Engineer: How does a nanobody grip a mostly helical surface where valines, a proline and tryptophans lie among polar and charged side chains? The target is a DUF4286 family protein from Muribaculaceae.

Target sequence: MILVNTTFLVESGLEGEWTVWAHTVYIPTAVSAGYRHPLLMRVFSQEDNGGTTYALQIQCDGMPEASDWLDKLQPVLLDEINRRWGQHVLHFTTMMEEVERV

Starting nanobody: QVQLVESGGGSVQAGGSLRLSCAASGVIDLIDVMGWFRQAPGKQREFVAAIRVSGGSTYYADSVKGRFTITRDNAKNTMYLQMDSLKPEDTAVYYCNAVVVDDDDNWYAYWGQGTQVTVSS

Modelled complex:
Amino acid sequence: MILVNTTFLVESGLEGEWTVWAHTVYIPTAVSAGYRHPLLMRVFSQEDNGGTTYALQIQCDGMPEASDWLDKLQPVLLDEINRRWGQHVLHFTTMMEEVERV
Amino acid sequence: QVQLVESGGGSVQAGGSLRLSCAASGVIDLIDVMGWFRQAPGKQREFVAAIRVSGGSTYYADSVKGRFTITRDNAKNTMYLQMDSLKPEDTAVYYCNAVVVDDDDNWYAYWGQGTQVTVSS
């Protein structure tokens, strides 16, 4: 199992609009394409970064499915964010492989 | 488990209006989000508008913002897309979409069969 995690650094005041986008565009796009177990998490930090950090995750069966997301669908979604909010919403993606199911 | 039936498509002149409907049936209590996507010939299916069932929050693609309005009638389990100031670029097959979350936190997407919208110059 490959977990694709995208971290979003959302500037103060944009949390409401960004969260609506995540629930109405990002997650439905992923689910409609067959990706599983979307998870939207708030990330706590000891430092005040002038905003809220979110982790938005999807599960893939393996690297082929993860690569399809990163190459084909996610770029369209992230291009929209970049155009709409620019530097006020930053993002980066990490792929993680399940080492052992506990 | 959820069935979606679109209606309201057709042909109209540029500047005209159409109202699409999507009636949902089946296990409708589990629907989290309903929305509209469209696909023009030779293009990928693209997002148009969505409404979250809880709270009624809406989101629109930039290309339709200010011209299209999504609403939902909870009593009828029907979603509507009011399309005003239509342009030839809006010509596409429009698909109703619903995203469901079951009791085991599994996510599913359901689609209607699509309804053709044609906008003439």
């Amino acid at each position: 199992m490959i977990l694709v995690n995208t971290t979003f650094l959302v500037e103060s005041g944009l949390e409401g609009e960004w969260t609506v986008w995540a629930h109405t565009v990002y997650i439905p796009t992923a689910v409609s394409a067959g990706y599983r177990h979307p998870l939207l998490m708030r990330v706590f930090s000891q430092e005040d970064n002038g905003g809220t950090t979110y982790a938005l995750q999807i599960q893939c069966d393996g690297m082929p499915e993860a690569s399809d997301w990163l190459d084909k669908l996610q770029p369209v979604l992230l291009d929209e964010i970049n155009r709409r909010w620019g530097q006020h919403v930053l993002h980066f993606t990490t792929m993680m492989e399940e080492v052992e199911r506990v | 488990q959820v069935q979606l039936v679109e209606s309201g498509g057709g042909s109209v002149q540029a500047g005209g209006s159409l109202r699409l409907s999507c009636a949902a049936s089946g296990v409708i209590d589990l629907i989290d989000v309903m929305g509209w996507f469209r696909q023009a010939p030779g293009k990928q299916r693209e997002f148009v508008a969505a409404i979250r069932v809880s709270g009624g929050s809406t989101y629109y693609a930039d290309s339709v913002k200010g011209r299209f309005t999504i609403t939902r009638d909870n009593a009828k389990n029907t979603m509507y897309l009011q399309m005003d100031s239509l342009k030839p670029e809006d010509t596409a097959v429009y698909y109703c979409n619903a995203v469901v979350v079951d009791d085991d936190d599994n996510w599913y997407a359901y689609w209607g069969q699509g309804t053709q919208v044609t906008v003439s110059s």

Analyst: It has to cover the greasy patches without stranding polar groups away from water. The structures and binding effects here are all computed estimates, with no experiment behind them. Numbering runs sequentially along each chain and follows no antibody scheme.

Engineer: Binder Tyr108, in CDR3, only grazes target Val31. Does Tyr108Asn outperform the starting design?

Analyst: No, it is predicted to underperform. Asn keeps the same faint contact, so the interface doesn't explain the loss. Tyrosine may help support the loop.

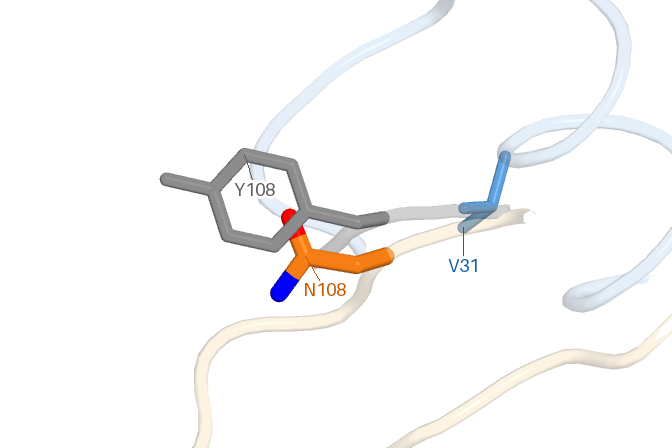
Tyr108Asn beside target Val31, with the old side chain gray, the new one orange and target residues blue. Here and below, any dashes link polar atoms that lie close in one sampled model; some don't hold up in repeat predictions, and the text doesn't count them.

Engineer: Binder Tyr59, in CDR2, rests against target Trp21, Val25, Glu80 and Arg84 and hydrogen-bonds to Glu80. Does Tyr59Arg weaken or strengthen binding?

Analyst: It greatly weakens predicted binding, leaving no reliable pose. Arginine could pair with Glu80, but it probably replaces the ring poorly and brings positive charge near Arg84.

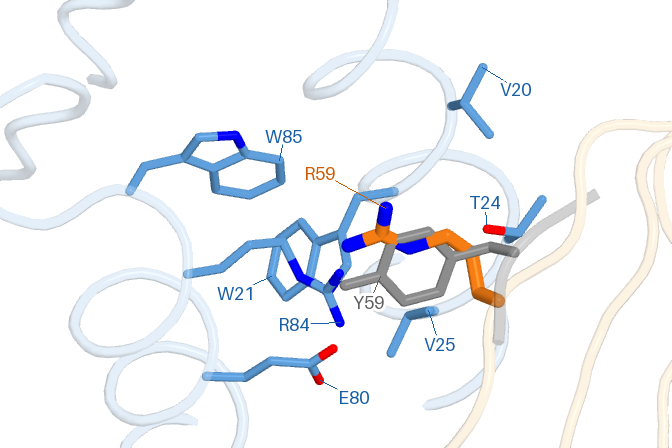
Tyr59Arg among target Trp21, Val25, Glu80 and Arg84.

Engineer: Take binder Tyr108 again, at the edge of target Val31. Is Tyr108Phe a stronger binder, a weaker one or no change?

Analyst: A weaker binder, by prediction. Phe still brushes Val31. Since the ring alone falls short too, the whole phenol may matter, though the contacts don't show why.

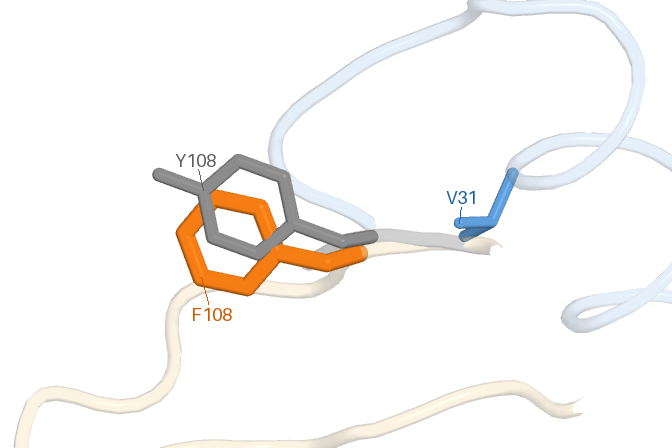
Tyr108Phe beside target Val31.

Engineer: Binder Ala109, in CDR3, sits against target Val31 and Ser32. Does Ala109Met disrupt association?

Analyst: Yes, modelled association is severely disrupted, and the mutant has no dependable placement. A methyl group probably fills the available space, leaving methionine nowhere to go.

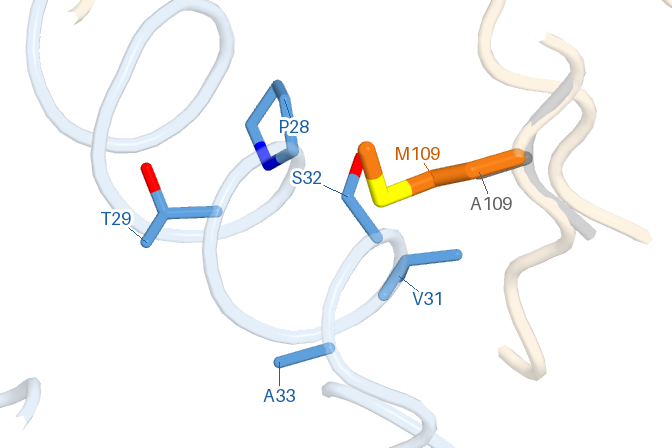
Ala109Met overlaid on the earlier pose, near target Pro28, Val31 and Ser32.

Engineer: Binder Ala50, in CDR2, touches target Thr24. Does Ala50Asp beat the best design so far?

Analyst: No, it is predicted to fall far short, with no trustworthy complex. Aspartate is larger, and I suspect it crowds this spot while burying a charge that would rather stay in water.

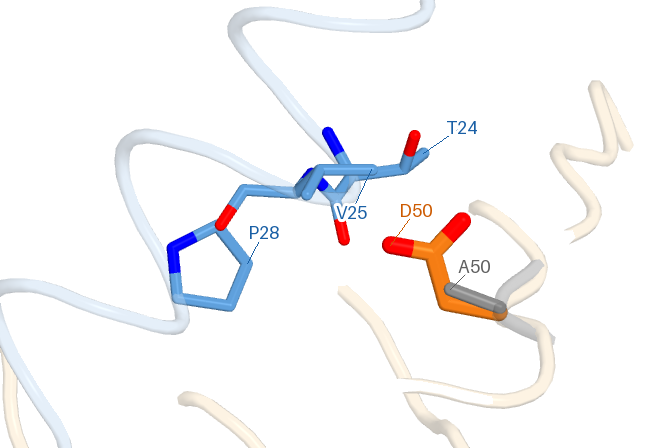
Ala50Asp overlaid on the earlier pose, near target Thr24, Val25 and Pro28.

Engineer: Which way does Tyr59Ile move binding, given the binder tyrosine's contacts with target Trp21, Val25, Glu80 and Arg84?

Analyst: Predicted binding weakens sharply, and the pose becomes uncertain. Hydrophobicity alone seems insufficient, since a short, branched side chain lacks the ring's reach and flat face.

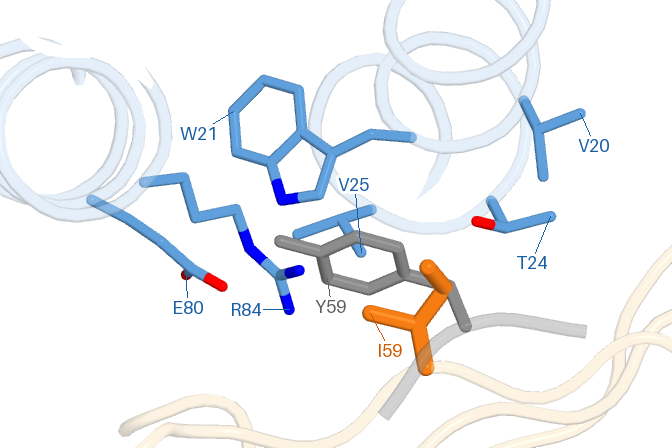
Tyr59Ile among target Trp21, Val25, Glu80 and Arg84.

Engineer: Binder Asn106, in CDR3, makes only glancing contact with target His37. Stronger, weaker or unchanged for Asn106His?

Analyst: Much weaker in the prediction, without a settled pose. So faint a contact can't account for that. Asparagine readily supports turns, so it may be shaping the loop.

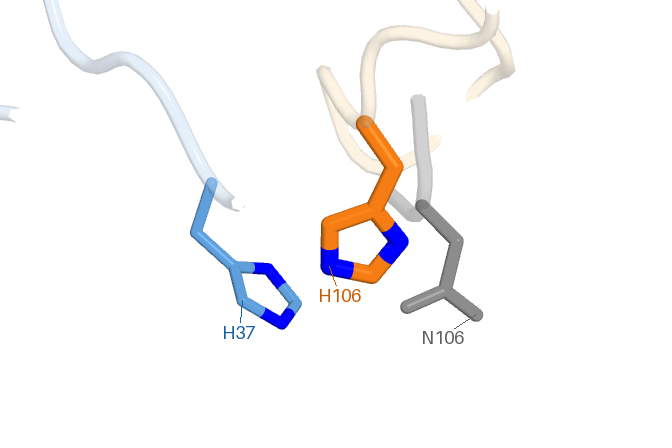
Asn106His beside target His37.

Engineer: Binder Val99, in CDR3, lies against target Pro28 and Val31. Does Val99Thr disturb association?

Analyst: No, it is predicted to promote association, and this mutant becomes the best design so far. Thr99 keeps Val31 but loses Pro28, so the contacts don't explain the gain. Threonine preserves the branched shape, and its hydroxyl may suit a partly exposed position.

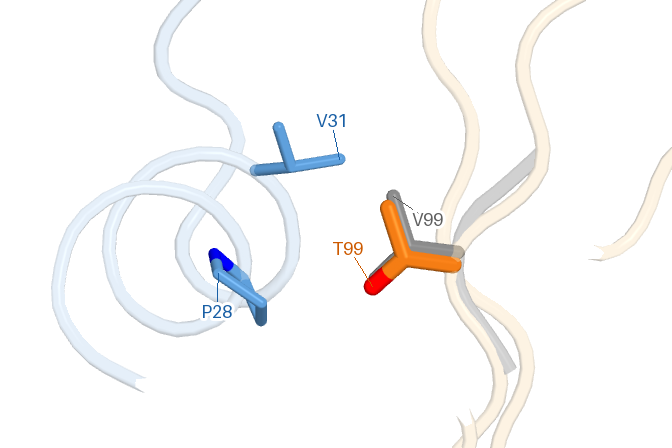
Val99Thr beside target Pro28 and Val31.

Engineer: With Thr99 carried forward, consider binder Arg52 in CDR2, which leans on target His23. Does Arg52Lys do better than the best design so far?

Analyst: No, it is predicted to do far worse, and no convincing pose emerges. Keeping the positive charge is evidently not enough. How the side chain fits beside His23 may count for more.

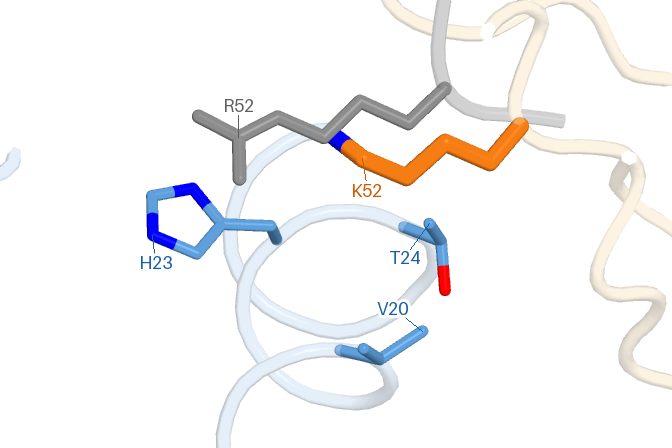
Arg52Lys near target Val20, His23 and Thr24.

Engineer: Does Ala109Val strengthen or weaken binding where the binder's methyl meets target Val31 and Ser32?

Analyst: It weakens modelled binding heavily, with no reliable placement. Valine is a smaller step up than methionine, so the two results suggest very little clearance against this helix.

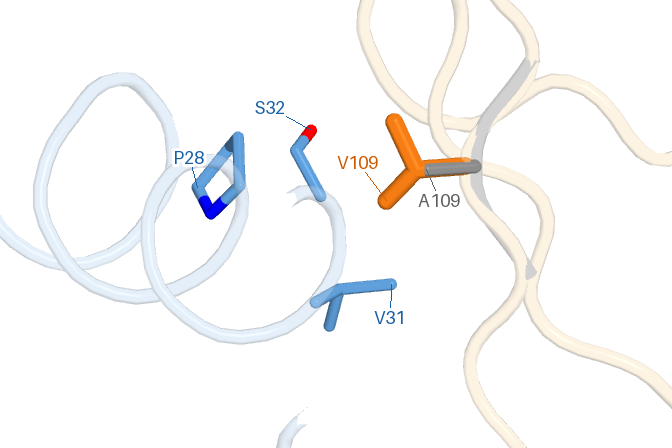
Ala109Val overlaid on the earlier pose, near target Pro28, Val31 and Ser32.

Engineer: Binder Ala50 faces target Thr24. How would you classify Ala50Leu?

Analyst: As a far weaker predicted binder, again lacking a credible pose. A greasy replacement fares badly just as a charged one does, which points to size as the shared problem.

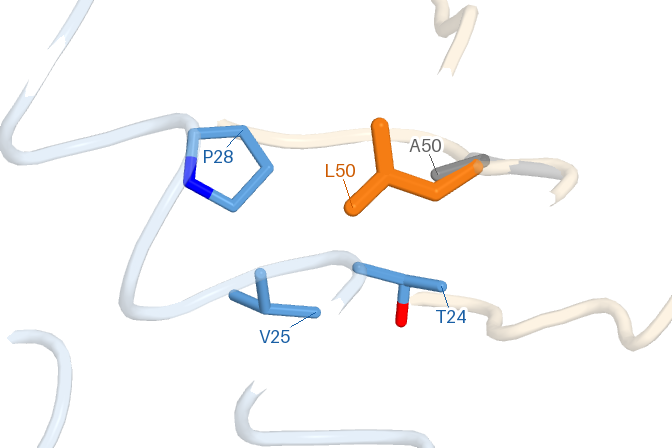
Ala50Leu overlaid on the earlier pose, near target Thr24, Val25 and Pro28.

Engineer: Does Arg52Val, shortening the binder side chain that touches target His23, disrupt association?

Analyst: Yes, severely in the prediction, and the binding mode is unresolved. A purely hydrocarbon side chain may be a poor neighbor for the polar imidazole, though no contacts are available to confirm it.

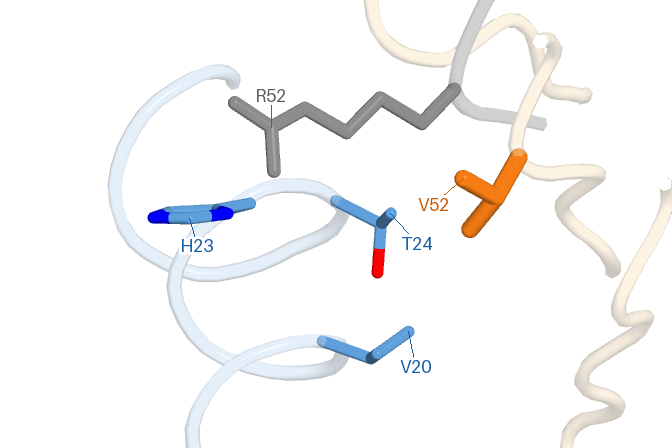
Arg52Val near target Val20, His23 and Thr24.

Engineer: Binder Ser57, in CDR2, nestles against target Val20. Does Ser57Thr outperform the best design so far?

Analyst: No, it is predicted to underperform by a wide margin, without a dependable pose. The hydroxyl remains, so the added methyl probably crowds Val20 or strains the loop.

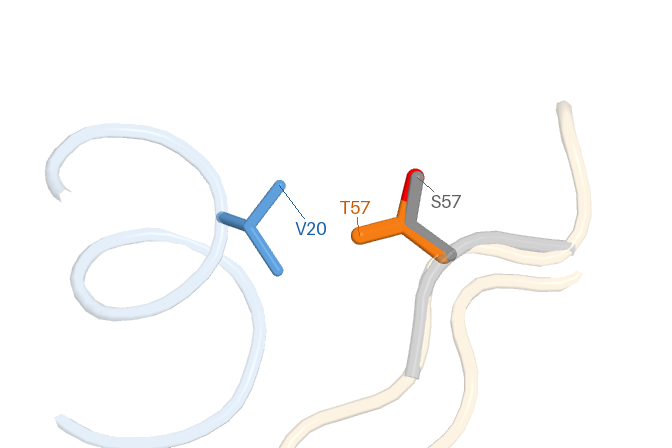
Ser57Thr overlaid on the earlier pose, beside target Val20.

Engineer: Binder Tyr59 now touches target Val20, Trp21, Val25, Glu80 and Arg84, hydrogen-bonding to the last two. Does Tyr59Lys weaken or strengthen binding?

Analyst: It drastically weakens predicted binding, and the complex can't be placed with confidence. As with arginine, a possible salt bridge to Glu80 seems a poor trade for the ring.

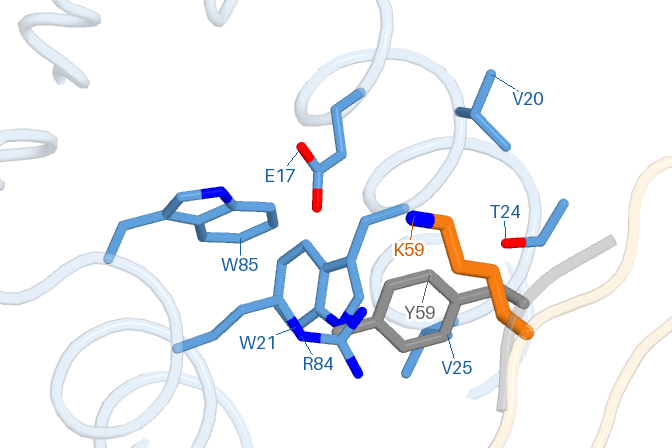
Tyr59Lys among target Val20, Trp21, Val25 and Arg84.

Engineer: Binder Thr58, in CDR2, just skims target Val20. Is Thr58Ser stronger, weaker or the same?

Analyst: Stronger, by prediction, making it the best design so far. Ser58 is equally peripheral, but binder Val33 gains contact with target Thr24, while Tyr59 stops nestling against Glu80 and keeps its hydrogen bond there. Removing the methyl may let the binder settle a little differently.

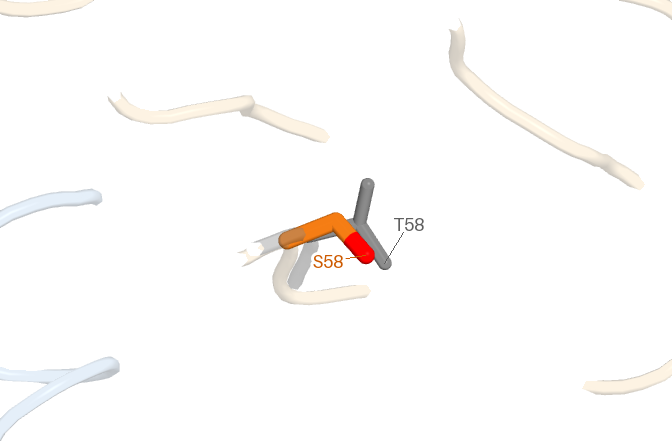
Thr58Ser, with no target residue close enough to be drawn.

Engineer: The design now carries Ser58 and Thr99. Binder Val33, in CDR1, contacts target Thr24 and Pro28. Does Val33Thr interfere with association?

Analyst: Yes, predicted association suffers greatly. Thr33 keeps Thr24 and hydrogen-bonds to the backbone of target His23, but loses Pro28. Binder Thr99 also loses target Val31, and binder Asp105 loses its backbone hydrogen bond to target His37. The new bond may draw the binder away from its CDR3 contacts, so a swap that helps at position 99 hurts here.

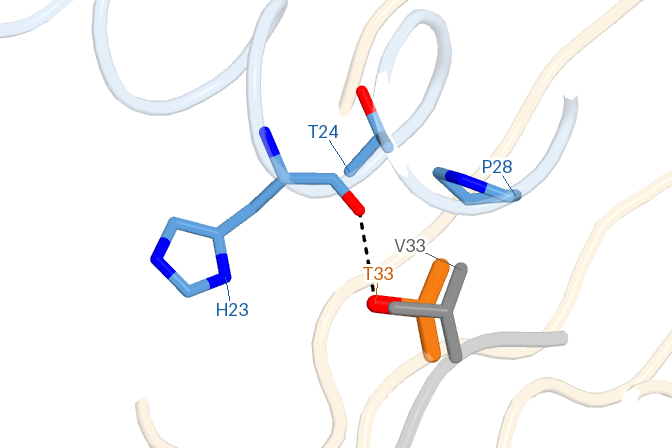
Val33Thr near target His23, Thr24 and Pro28.

Engineer: Binder Tyr59 lies against target Val20, Trp21, Val25 and Arg84, with a hydrogen bond to Glu80. Does Tyr59Phe surpass the best design so far?

Analyst: No, predicted performance is on par, so tyrosine stays. Phe gives up the hydrogen bond, keeps the other contacts and adds target Trp85. Set beside Arg, Ile and Lys, this suggests that the aromatic ring does most of the work.

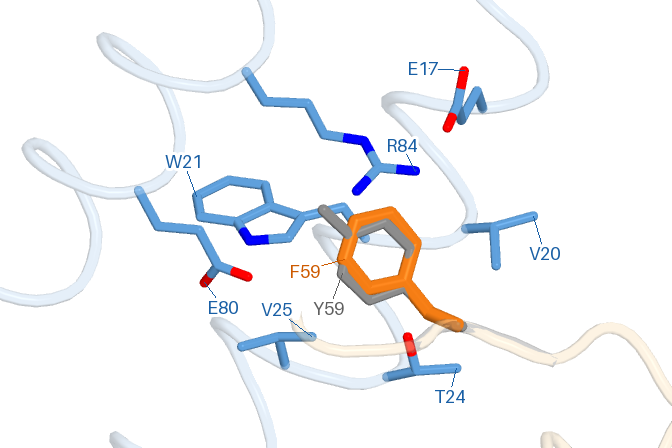
Tyr59Phe among target Val20, Trp21, Val25, Glu80 and Arg84.

Engineer: Binder Asn106 hardly reaches target His37. Does Asn106Leu strengthen or weaken binding?

Analyst: It weakens computed binding a great deal, leaving the pose in doubt. The contacts offer no explanation, but histidine and leucine both faring badly fits a role for asparagine in the loop's shape.

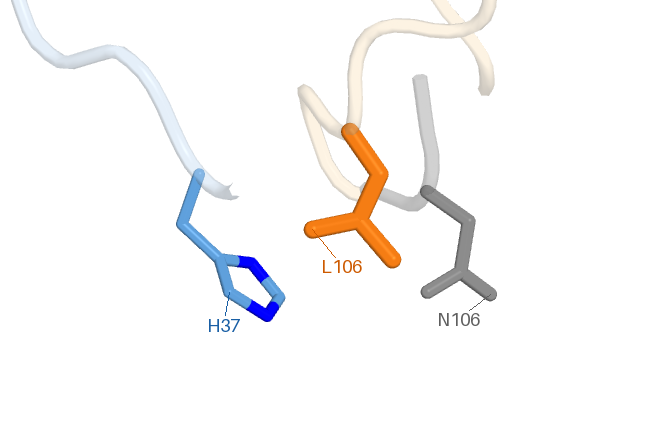
Asn106Leu beside target His37.

Engineer: Binder Arg52 still rests on target His23. Where does Arg52Thr fall: stronger, weaker or no change?

Analyst: It is a stronger predicted binder and is kept. Thr52 holds the contact with His23, binder Asp32 now touches and hydrogen-bonds to that histidine, and binder Val33 reaches it too. A short, polar side chain may make room for CDR1, where lysine is long and valine lacks a hydroxyl. Those two mutants lack Ser58, however, so the comparison is imperfect.

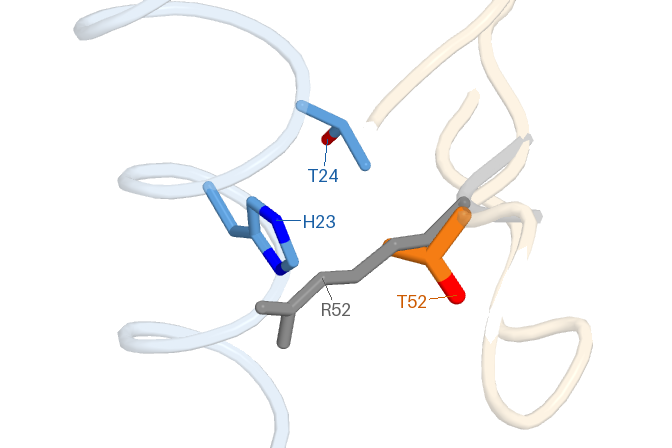
Arg52Thr beside target His23 and Thr24.

Engineer: Which design is best overall?

Analyst: The one combining Val99Thr, Thr58Ser and Arg52Thr. It is predicted to bind far better than the starting nanobody, with a confidently modelled interface.

Final sequence: QVQLVESGGGSVQAGGSLRLSCAASGVIDLIDVMGWFRQAPGKQREFVAAITVSGGSSYYADSVKGRFTITRDNAKNTMYLQMDSLKPEDTAVYYCNATVVDDDDNWYAYWGQGTQVTVSS

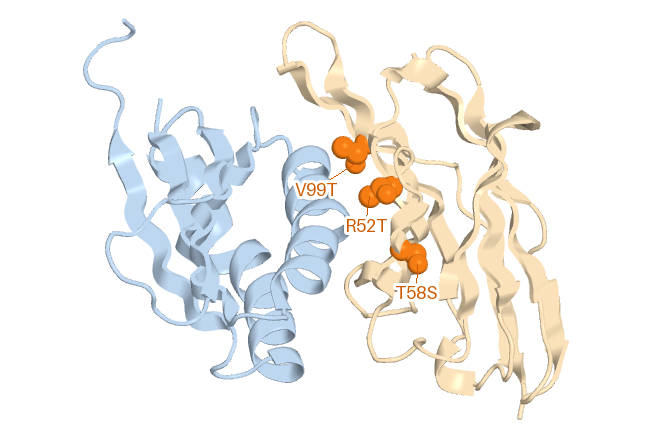
The final complex, with the target pale blue, the binder pale orange and the side chains that differ from the start as orange spheres.

Engineer: What does this target want from a binder?

Analyst: The predictions favor an aromatic ring at binder position 59, Tyr or Phe, against target Val20, Trp21, Val25 and Arg84. They favor small residues where the binder comes close: Ser57 at target Val20, Ala50 at Thr24, and Ala109 at Val31 and Ser32. Around target His23, they favor the short, polar Thr52 alongside a hydrogen bond from binder Asp32, with hydrophobic Val33 extending to target Pro28. Serine is preferred at binder position 58 and threonine at 99, and Asn106 and Tyr108 are worth keeping despite their faint contacts.

The modelled interface also includes binder Trp107 against target Ile27, Val31 and Pro38, Phe47 against Val25, Trp111 and Asn97 at Ser32, and Asp105 hydrogen-bonded to His37. No mutation probes these, or the like charges of binder Lys65 and target Arg84. The predictions argue against extra bulk at binder positions 50, 57 and 109, against Arg, Lys or Ile at 59, against Lys or Val at 52, and against trading Val33's hydrophobic contact for a hydrogen bond.